Side-chain replacements in an antibody Fv directed at an RlpA-like protein

The starting design is an antibody Fv set against the loops of an RlpA-like double-psi beta-barrel domain-containing protein from Hapsidospora chrysogenum. All structures and binding outcomes here come from computation, not experiment.

Target sequence: MKVTFFAQILALASLALGAPHPSDPETTAAKGRATWFHPALGACGWNHGDGDMITAVSHIRFDAFRPCGRNIRVKGPAGEAVVTVVDRCTGCARDDLDLSPVAFKKTVGDLGKGHDQVSWGWA

Starting Fv: VH: QVQLVQSGAEVKKPGASVKVSCKASGYIFLFSGMNWVRQAPGQGLEWIGWINLFNGKTKYNEKFKGRVTMTRDTSISTAYMELSRLRSDDTAVYYCATAVYLDGRLKFYWGQGTLVTVSS VL: DIQMTQSPSSLSASVGDRVTITCKASQNIYKALAWFQQKPGKAPKALIYSASTLQSGVPSRFSGSGSGTDFTLTISSLQPEDFATYYCQQLRYIPLTFGQGTKLEIK

Predicted structure:
């Protein structure tokens, strides 16, 4: 419901005025599948590596809200971490995350697991 | 419509400094990084460094560490690269370049280049 | 630093030829590779990123392939406007190094 206001604000973002990027007010807790990838140049135009605490979010959330630079708290079977959104995941369902290797290890565990369920929200 | 416009050519003496500007338009400046790349006459491309336009953090090629400073002014959508203690082998065209997420994909844009000549 | 080695350094080819340019990384860069075209006196233009993703507006005769250390740019049917120098760049590890370039001359 409220996503339409936020998405419209983001779509109208004429940020020449220096306004802060819009936030997704409806994402206070989400559940999805976490995978991992090797970061490089991401959709936010920034370069990151395996040791950075970062994530990609789904194309659905990225395209609607452009959450570049926002932090999220991710909770998984191995623990929790705060990560920064830096990239767009084309193969993700709406609430899935694609984590850096270090972030995956801290929240899900061994990279060989490939994926597991996590919960997350804006930090 | 995305455009990167660089400052004009410069002639410098050895030991001087140069500061090249790169003004961006047609996209959200904060949602990108600015790379600086140079090309000596008849030579290939050499990456100098990168600045995160959102937070101002920089990463430099170690070859230039101690001589290069990258900054930005978000109020005028402009990135800067300053190279100090110039030598004759710093003569090159200096480019700014960025990757911007537009229309569902990353698009790469380059400035027109700034020739810096260091006469020995 | 990751060394990027292009082959060949130069070549001559005729309109209609299939042209292949290779780029080898000194260590695994996964798919973090871009290809650029540069014409004399002009800034480079991106052709491909992420090893195989074609940039908007780039003709479909251009394609990229590879992962890990070995990457290929292919022009399936060379056109007169393809006369240029081609560079690969790795985007995985700082410094974000370029290959030395491949100059393509049209016969």
């Amino acid at each position: 419901m409220k996503v339409t206001f936020f998405a419209q604000i983001l779509a109208l973002a004429s940020l020449a005025l220096g306004a802060p990027h819009p936030s997704d007010p409806e994402t206070t807790a989400a559940k999805g599948r976490a995978t991992w990838f090797h970061p490089a140049l991401g959709a936010c135009g920034w370069n990151h590596g395996d040791g950075d605490m970062i994530t990609a979010v789904s194309h659905i959330r990225f395209d609607a809200f452009r959450p570049c630079g926002r932090n999220i708290r991710v909770k998984g079977p191995a623990g929790e971490a705060v990560v920064t959104v830096v990239d767009r995941c084309t193969g993700c369902a709406r609430d899935d995350l694609d984590l850096s290797p270090v972030a995956f290890k801290k929240t899900v565990g061994d990279l060989g697991k490939g994926h597991d369920q996590v919960s997350w929200g804006w930090a | 419509q995305v455009q990167l416009v660089q400052s004009g050519a410069e002639v410098k003496k050895p030991g001087a400094s140069v500061k090249v500007s790169c003004k961006a338009s047609g996209y959200i400046f904060l949602f990108s990084g600015m790379n600086w790349v140079r090309q000596a006459p008849g030579q290939g491309l050499e990456w100098i460094g990168w600045i995160n336009l959102f937070n101002g953090k920089t990463k430099y090629n170690e070859k230039f560490k101690g001589r290069v400073t990258m900054t930005r002014d978000t109020s005028i959508s402009t990135a800067y690269m300053e190279l100090s203690r110039l030598r004759s082998d710093d003569t090159a065209v200096y480019y700014c370049a960025t990757a911007v997420y537009l229309d569902g994909r990353l698009k790469f844009y380059w400035g027109q280049g700034t020739l810096v000549t260091v006469s020995s | 630093d990751i060394q990027m080695t292009q082959s060949p350094s130069s070549l001559s080819a005729s309109v209609g030829d299939r042209v292949t340019i290779t780029c080898k990384a000194s260590q695994n860069i996964y798919k973090a590779l871009a290809w650029f075209q540069q014409k004399p006196g002009k800034a480079p233009k991106a052709l491909i990123y992420s090893a195989s993703t074609l940039q908007s507006g780039v003709p479909s005769r251009f394609s990229g392939s590879g992962s890990g250390t070995d990457f290929t740019l292919t022009i399936s049917s060379l056109q007169p406007e393809d006369f240029a120098t081609y560079y690969c760049q790795q985007l995985r590890y700082i410094p974000l190094t370029f290959g030395q370039g491949t100059k393509l001359e049209i016969k």

Numbering runs sequentially along each chain. Heavy A99, L106 and F108 and light L91 gather around target L41, while heavy W50, N52 and F54 meet target W46. Heavy S32 and G33 form backbone hydrogen bonds with target C44 to W46. Heavy Y101 reaches toward target F62 and R88, and light R92 pairs with target D50. Each candidate is compared with the reference, the best design up to that point.

1. Heavy K107Q replaces a CDR-H3 lysine that has no lasting contact with the target. The predicted verdict is neutral, and the reference stands. Glutamine makes no lasting contact either, which probably explains why the charge can go without consequence.

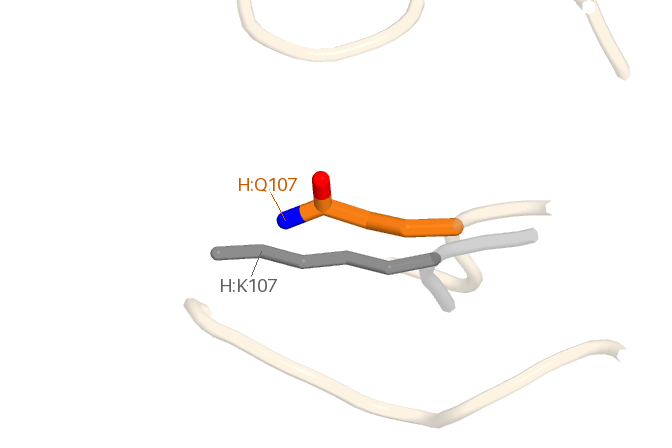
Heavy K107Q, with no target residue near enough to draw; close-ups show old side chains in gray, new ones in orange and target residues in blue. These views use one predicted model apiece and draw its polar contacts as dashes; the discussion ignores those that don't recur across predictions.

2. Heavy Y101F removes the hydroxyl from a ring that lies against target A43, F62, R66 and R88 and hydrogen-bonds to R88. Predicted affinity rises, and this candidate becomes the reference. Phenylalanine keeps the packing without the hydrogen bond. The ring seems to be what counts, and the hydroxyl may cost more to strip of water than its bond repays.

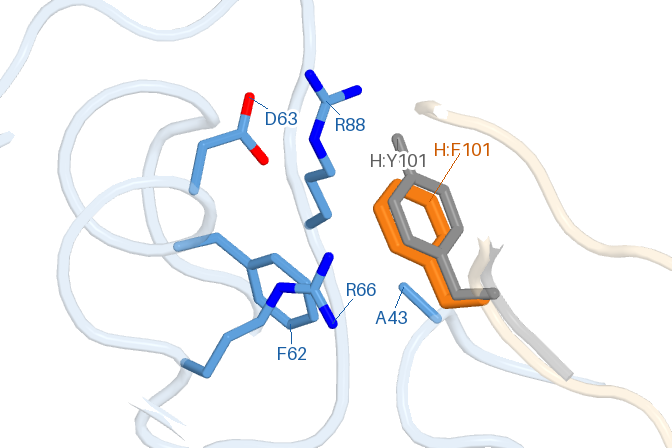
Heavy Y101F among target A43, F62, D63, R66 and R88.

3. Heavy N52K lengthens and charges a CDR-H2 residue that touches and hydrogen-bonds to target W46. The candidate is expected to grip about as firmly as the reference, which is retained. Lysine still lies against W46 but bonds to target H48, so one polar contact may simply substitute for another.

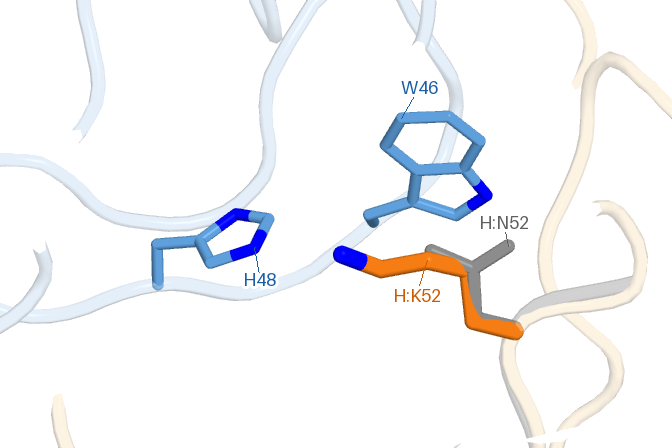
Heavy N52K beside target W46 and H48.

4. Light L91G removes a CDR-L3 side chain that rests on target L41, at a position whose backbone bonds to target N47. The computed verdict is a loss, and leucine stays. The backbone bond survives but the L41 contact disappears, suggesting a cost in hydrophobic cover, perhaps compounded by glycine's flexibility.

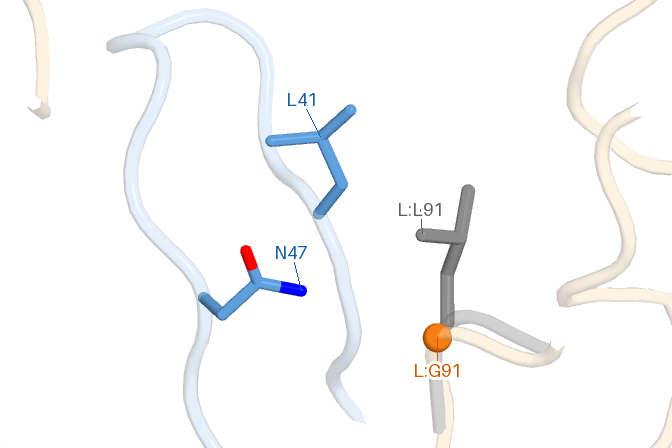
Light L91G with target L41 and N47.

5. Heavy L106D puts a carboxylate in place of a CDR-H3 leucine touching target L41 and A43. Predicted affinity falls steeply, and the replacement is dropped. No reliable binding arrangement emerges, so new contacts cannot be described. Burying a charge against these nonpolar side chains is a plausible cause.

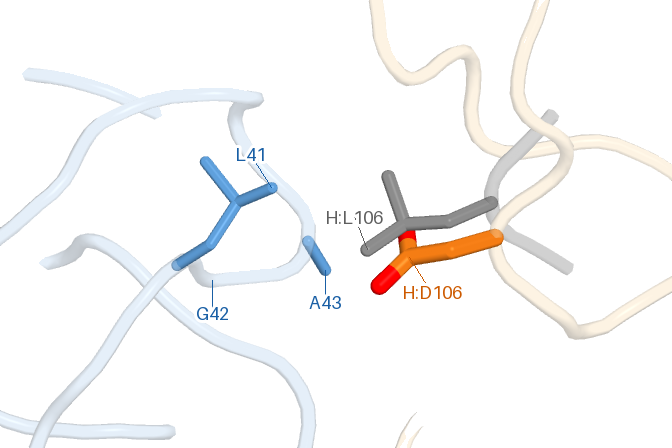
Heavy L106D near target L41, G42 and A43.

6. Heavy F108Y adds a hydroxyl to a ring touching target L41, and light Y30H replaces a tyrosine that contacts and hydrogen-bonds to target H38. The pair yields a far weaker predicted grip, and neither is kept. The Fv cannot be placed with confidence. A hydroxyl may suit the surroundings of L41 poorly, but the two effects are not separated.

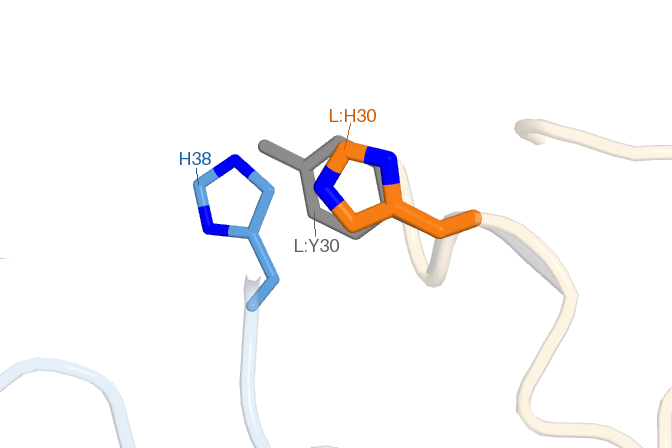
Light Y30H beside target H38.

7. Light Y30L exchanges that same CDR-L1 tyrosine, with its bond to target H38, for an aliphatic residue. The modelled verdict is neutral, leaving the reference unchanged. Leucine still touches H38, although the hydrogen bond is gone and heavy F101 loses contact with target R66. Nonpolar contact appears sufficient at light position 30.

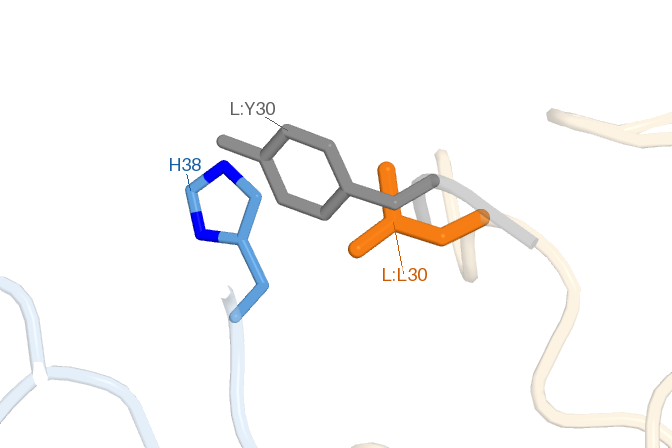
Light Y30L beside target H38.

8. Heavy S32N enlarges a CDR-H1 residue whose backbone bonds to target W46, while heavy G104H adds a ring to a CDR-H3 position that only grazes target R88. Computed affinity drops sharply, and both are discarded. The model finds no dependable fit. Asparagine could crowd the close approach to the target loop, though histidine may equally be responsible.

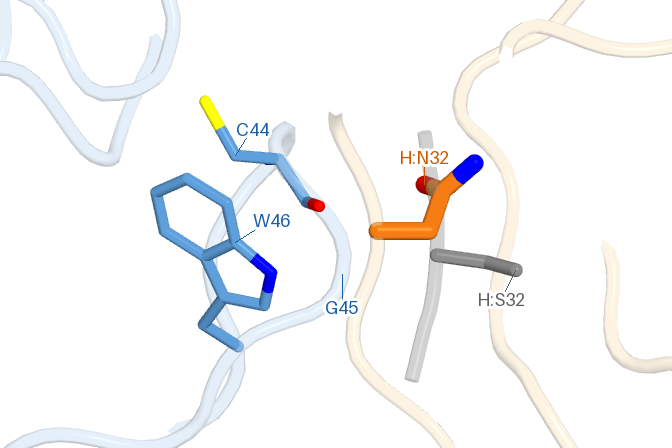
Heavy S32N alongside target C44, G45 and W46.

9. Heavy G104Y replaces the same glycine near target R88. It comes with light R92K, where arginine touches and hydrogen-bonds to target H38 and forms a salt bridge with target D50. This candidate is predicted to grip far more firmly and becomes the reference. Tyrosine settles against target D63. Lysine keeps the salt bridge and bonds to the backbone of target P39, while both it and light Y30 give up hydrogen bonding to H38. Added aromatic surface and a repositioned charge may each help, but neither can be credited alone.

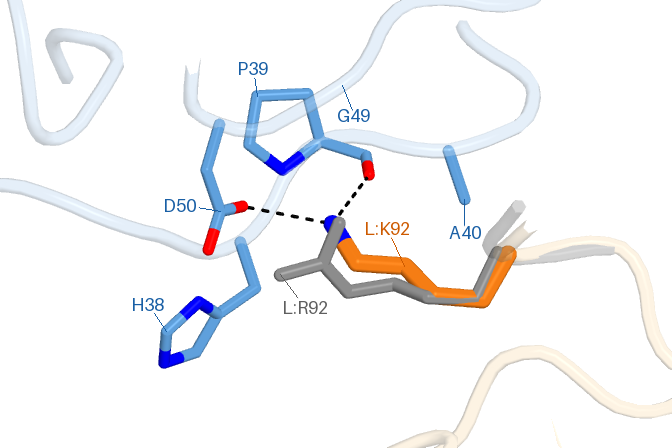
Light R92K with target H38, P39, A40, G49 and D50.

10. Heavy L106V shortens the leucine that, in this reference, touches target L41. The predicted verdict is a large loss, so leucine remains. No trustworthy complex is obtained. Since both valine and aspartate fare badly here, the position probably needs leucine's reach and shape as well as its hydrophobicity.

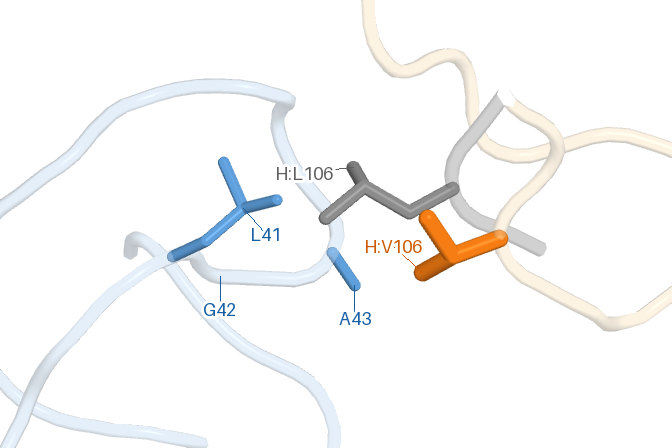
Heavy L106V near target L41, G42 and A43.

11. Heavy N52I places a branched, nonpolar side chain where asparagine meets target W46. Modelled affinity falls, and the replacement is set aside. Isoleucine still touches W46, but the Fv shifts. Heavy W50 moves from target W46 to N47, heavy F31 leaves target C68, and heavy G33 loses its backbone bond to target G45. New contacts, from heavy F54 to target G69 and light Y30 to target H38, apparently do not compensate. Because lysine is tolerated, branching near the backbone or lost polarity is a likelier cause than size.

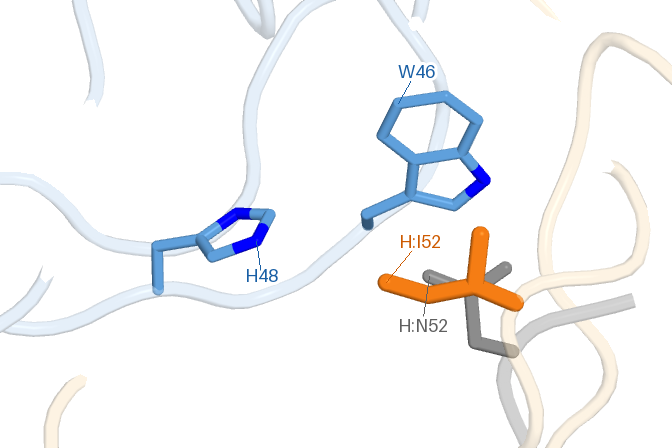
Heavy N52I beside target W46 and H48.

12. Light K92T replaces the lysine that bonds to the target P39 backbone and pairs with target D50. The resulting binder is expected to grip less firmly, and lysine is kept. Threonine merely brushes target A40, presumably because a short, uncharged side chain cannot serve either former partner.

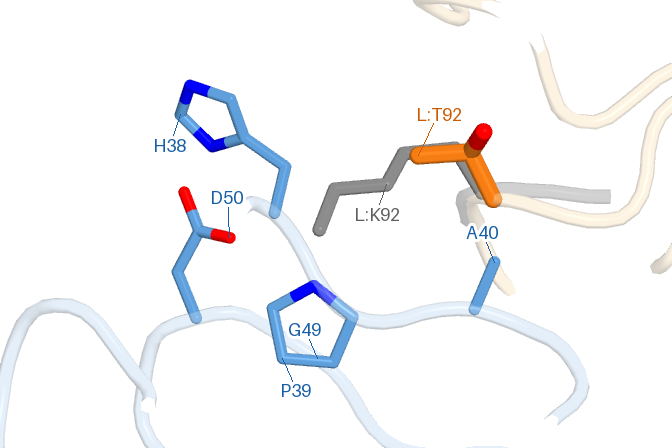
Light K92T with target H38, P39, A40, G49 and D50.

13. Heavy F31Y adds a hydroxyl to the ring on target C68, and heavy F101L removes the ring lying against target A43, F62, R66 and R88. The computed verdict is a large loss, and the reference holds. Tyrosine keeps C68, reaches target P20 and R66, and bonds to the R66 backbone. Leucine retains only A43 and F62. Elsewhere, heavy F54, K59 and Y104 gain contact with target G69, D52 and R88, respectively. The added contacts do not explain the result. Lost ring packing against the arginines might, but F101L is not tested alone.

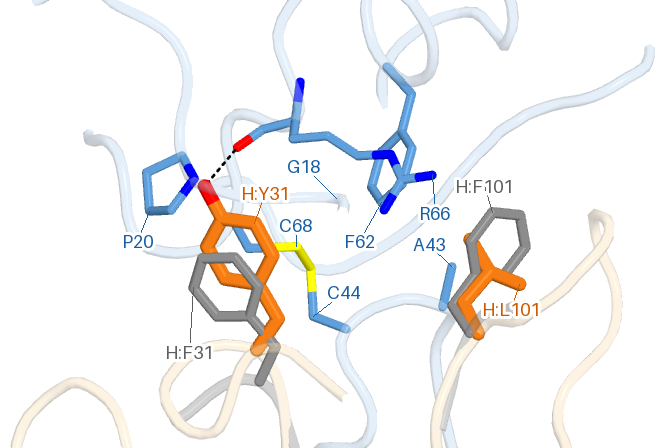
Heavy F31Y and F101L with target P20, A43, F62, R66 and C68.

14. Heavy F31V shrinks the side chain on target C68, while heavy A99L enlarges one touching target L41. Predicted affinity falls markedly, and neither is carried forward. The binding position becomes too uncertain to describe. A gap beside C68, crowding at L41, or both could be responsible.

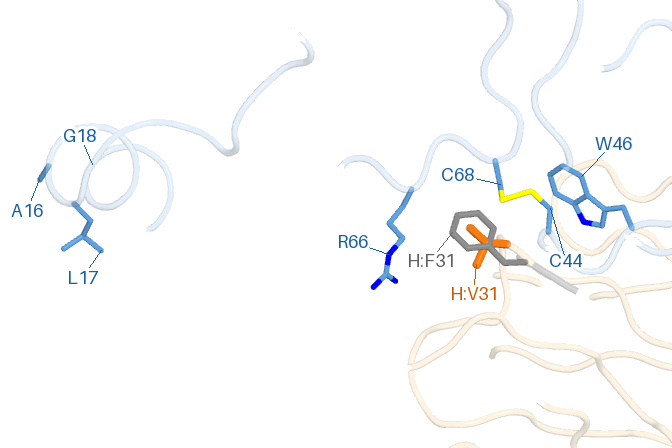
Heavy F31V with nearby target residues including C44, W46, R66 and C68.

15. Light I94F introduces a ring at a CDR-L3 position with no persistent target contact. It yields a firmer predicted grip and becomes the reference. Phenylalanine lies against target N47, and heavy F31 gains contact with target W46. The larger side chain probably spans a gap that isoleucine leaves open.

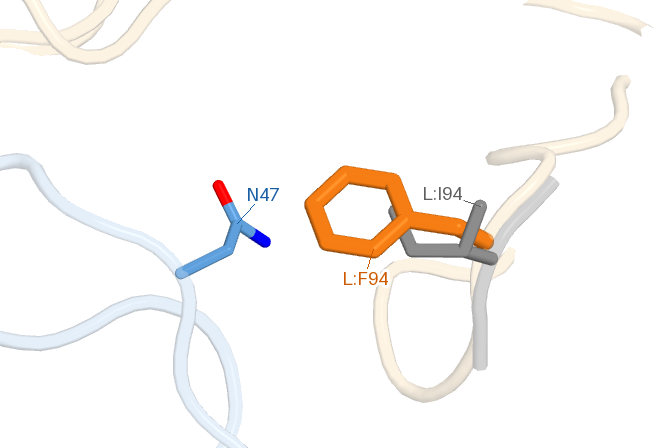
Light I94F beside target N47.

The best design overall is that of candidate 15, which carries heavy Y101F and G104Y with light R92K and I94F. Its interface is modelled with confidence, and its predicted binding is far better than that of the starting design.

Final Fv: VH: QVQLVQSGAEVKKPGASVKVSCKASGYIFLFSGMNWVRQAPGQGLEWIGWINLFNGKTKYNEKFKGRVTMTRDTSISTAYMELSRLRSDDTAVYYCATAVFLDYRLKFYWGQGTLVTVSS VL: DIQMTQSPSSLSASVGDRVTITCKASQNIYKALAWFQQKPGKAPKALIYSASTLQSGVPSRFSGSGSGTDFTLTISSLQPEDFATYYCQQLKYFPLTFGQGTKLEIK

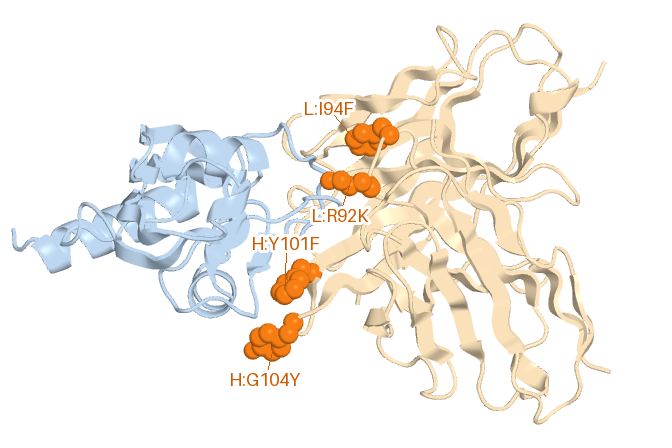
The whole final complex, with the target in pale blue, the binder in pale orange and side chains that differ from the start as orange spheres.

For this target, the predictions favor closely fitted hydrophobic cover of L41, with leucine at heavy 106 and light 91, and with heavy A99 and F108 left in place. Around target W46 they favor preserving the CDR-H1 backbone bonds and using asparagine or lysine at heavy 52. Phenylalanine suits heavy 101, against target F62, R66 and R88, and light 94, against target N47. Target D50 is best met by a long, positive side chain at light 92, and lysine there is favored jointly with tyrosine at heavy 104. Heavy 107 and light 30 allow some latitude.

The predictions argue against a charged or shortened residue at heavy 106, glycine at light 91, isoleucine at heavy 52 and threonine at light 92. The pairs heavy F108Y with light Y30H, heavy S32N with G104H, heavy F31Y with F101L, and heavy F31V with A99L are also disfavored, although their individual effects remain unresolved.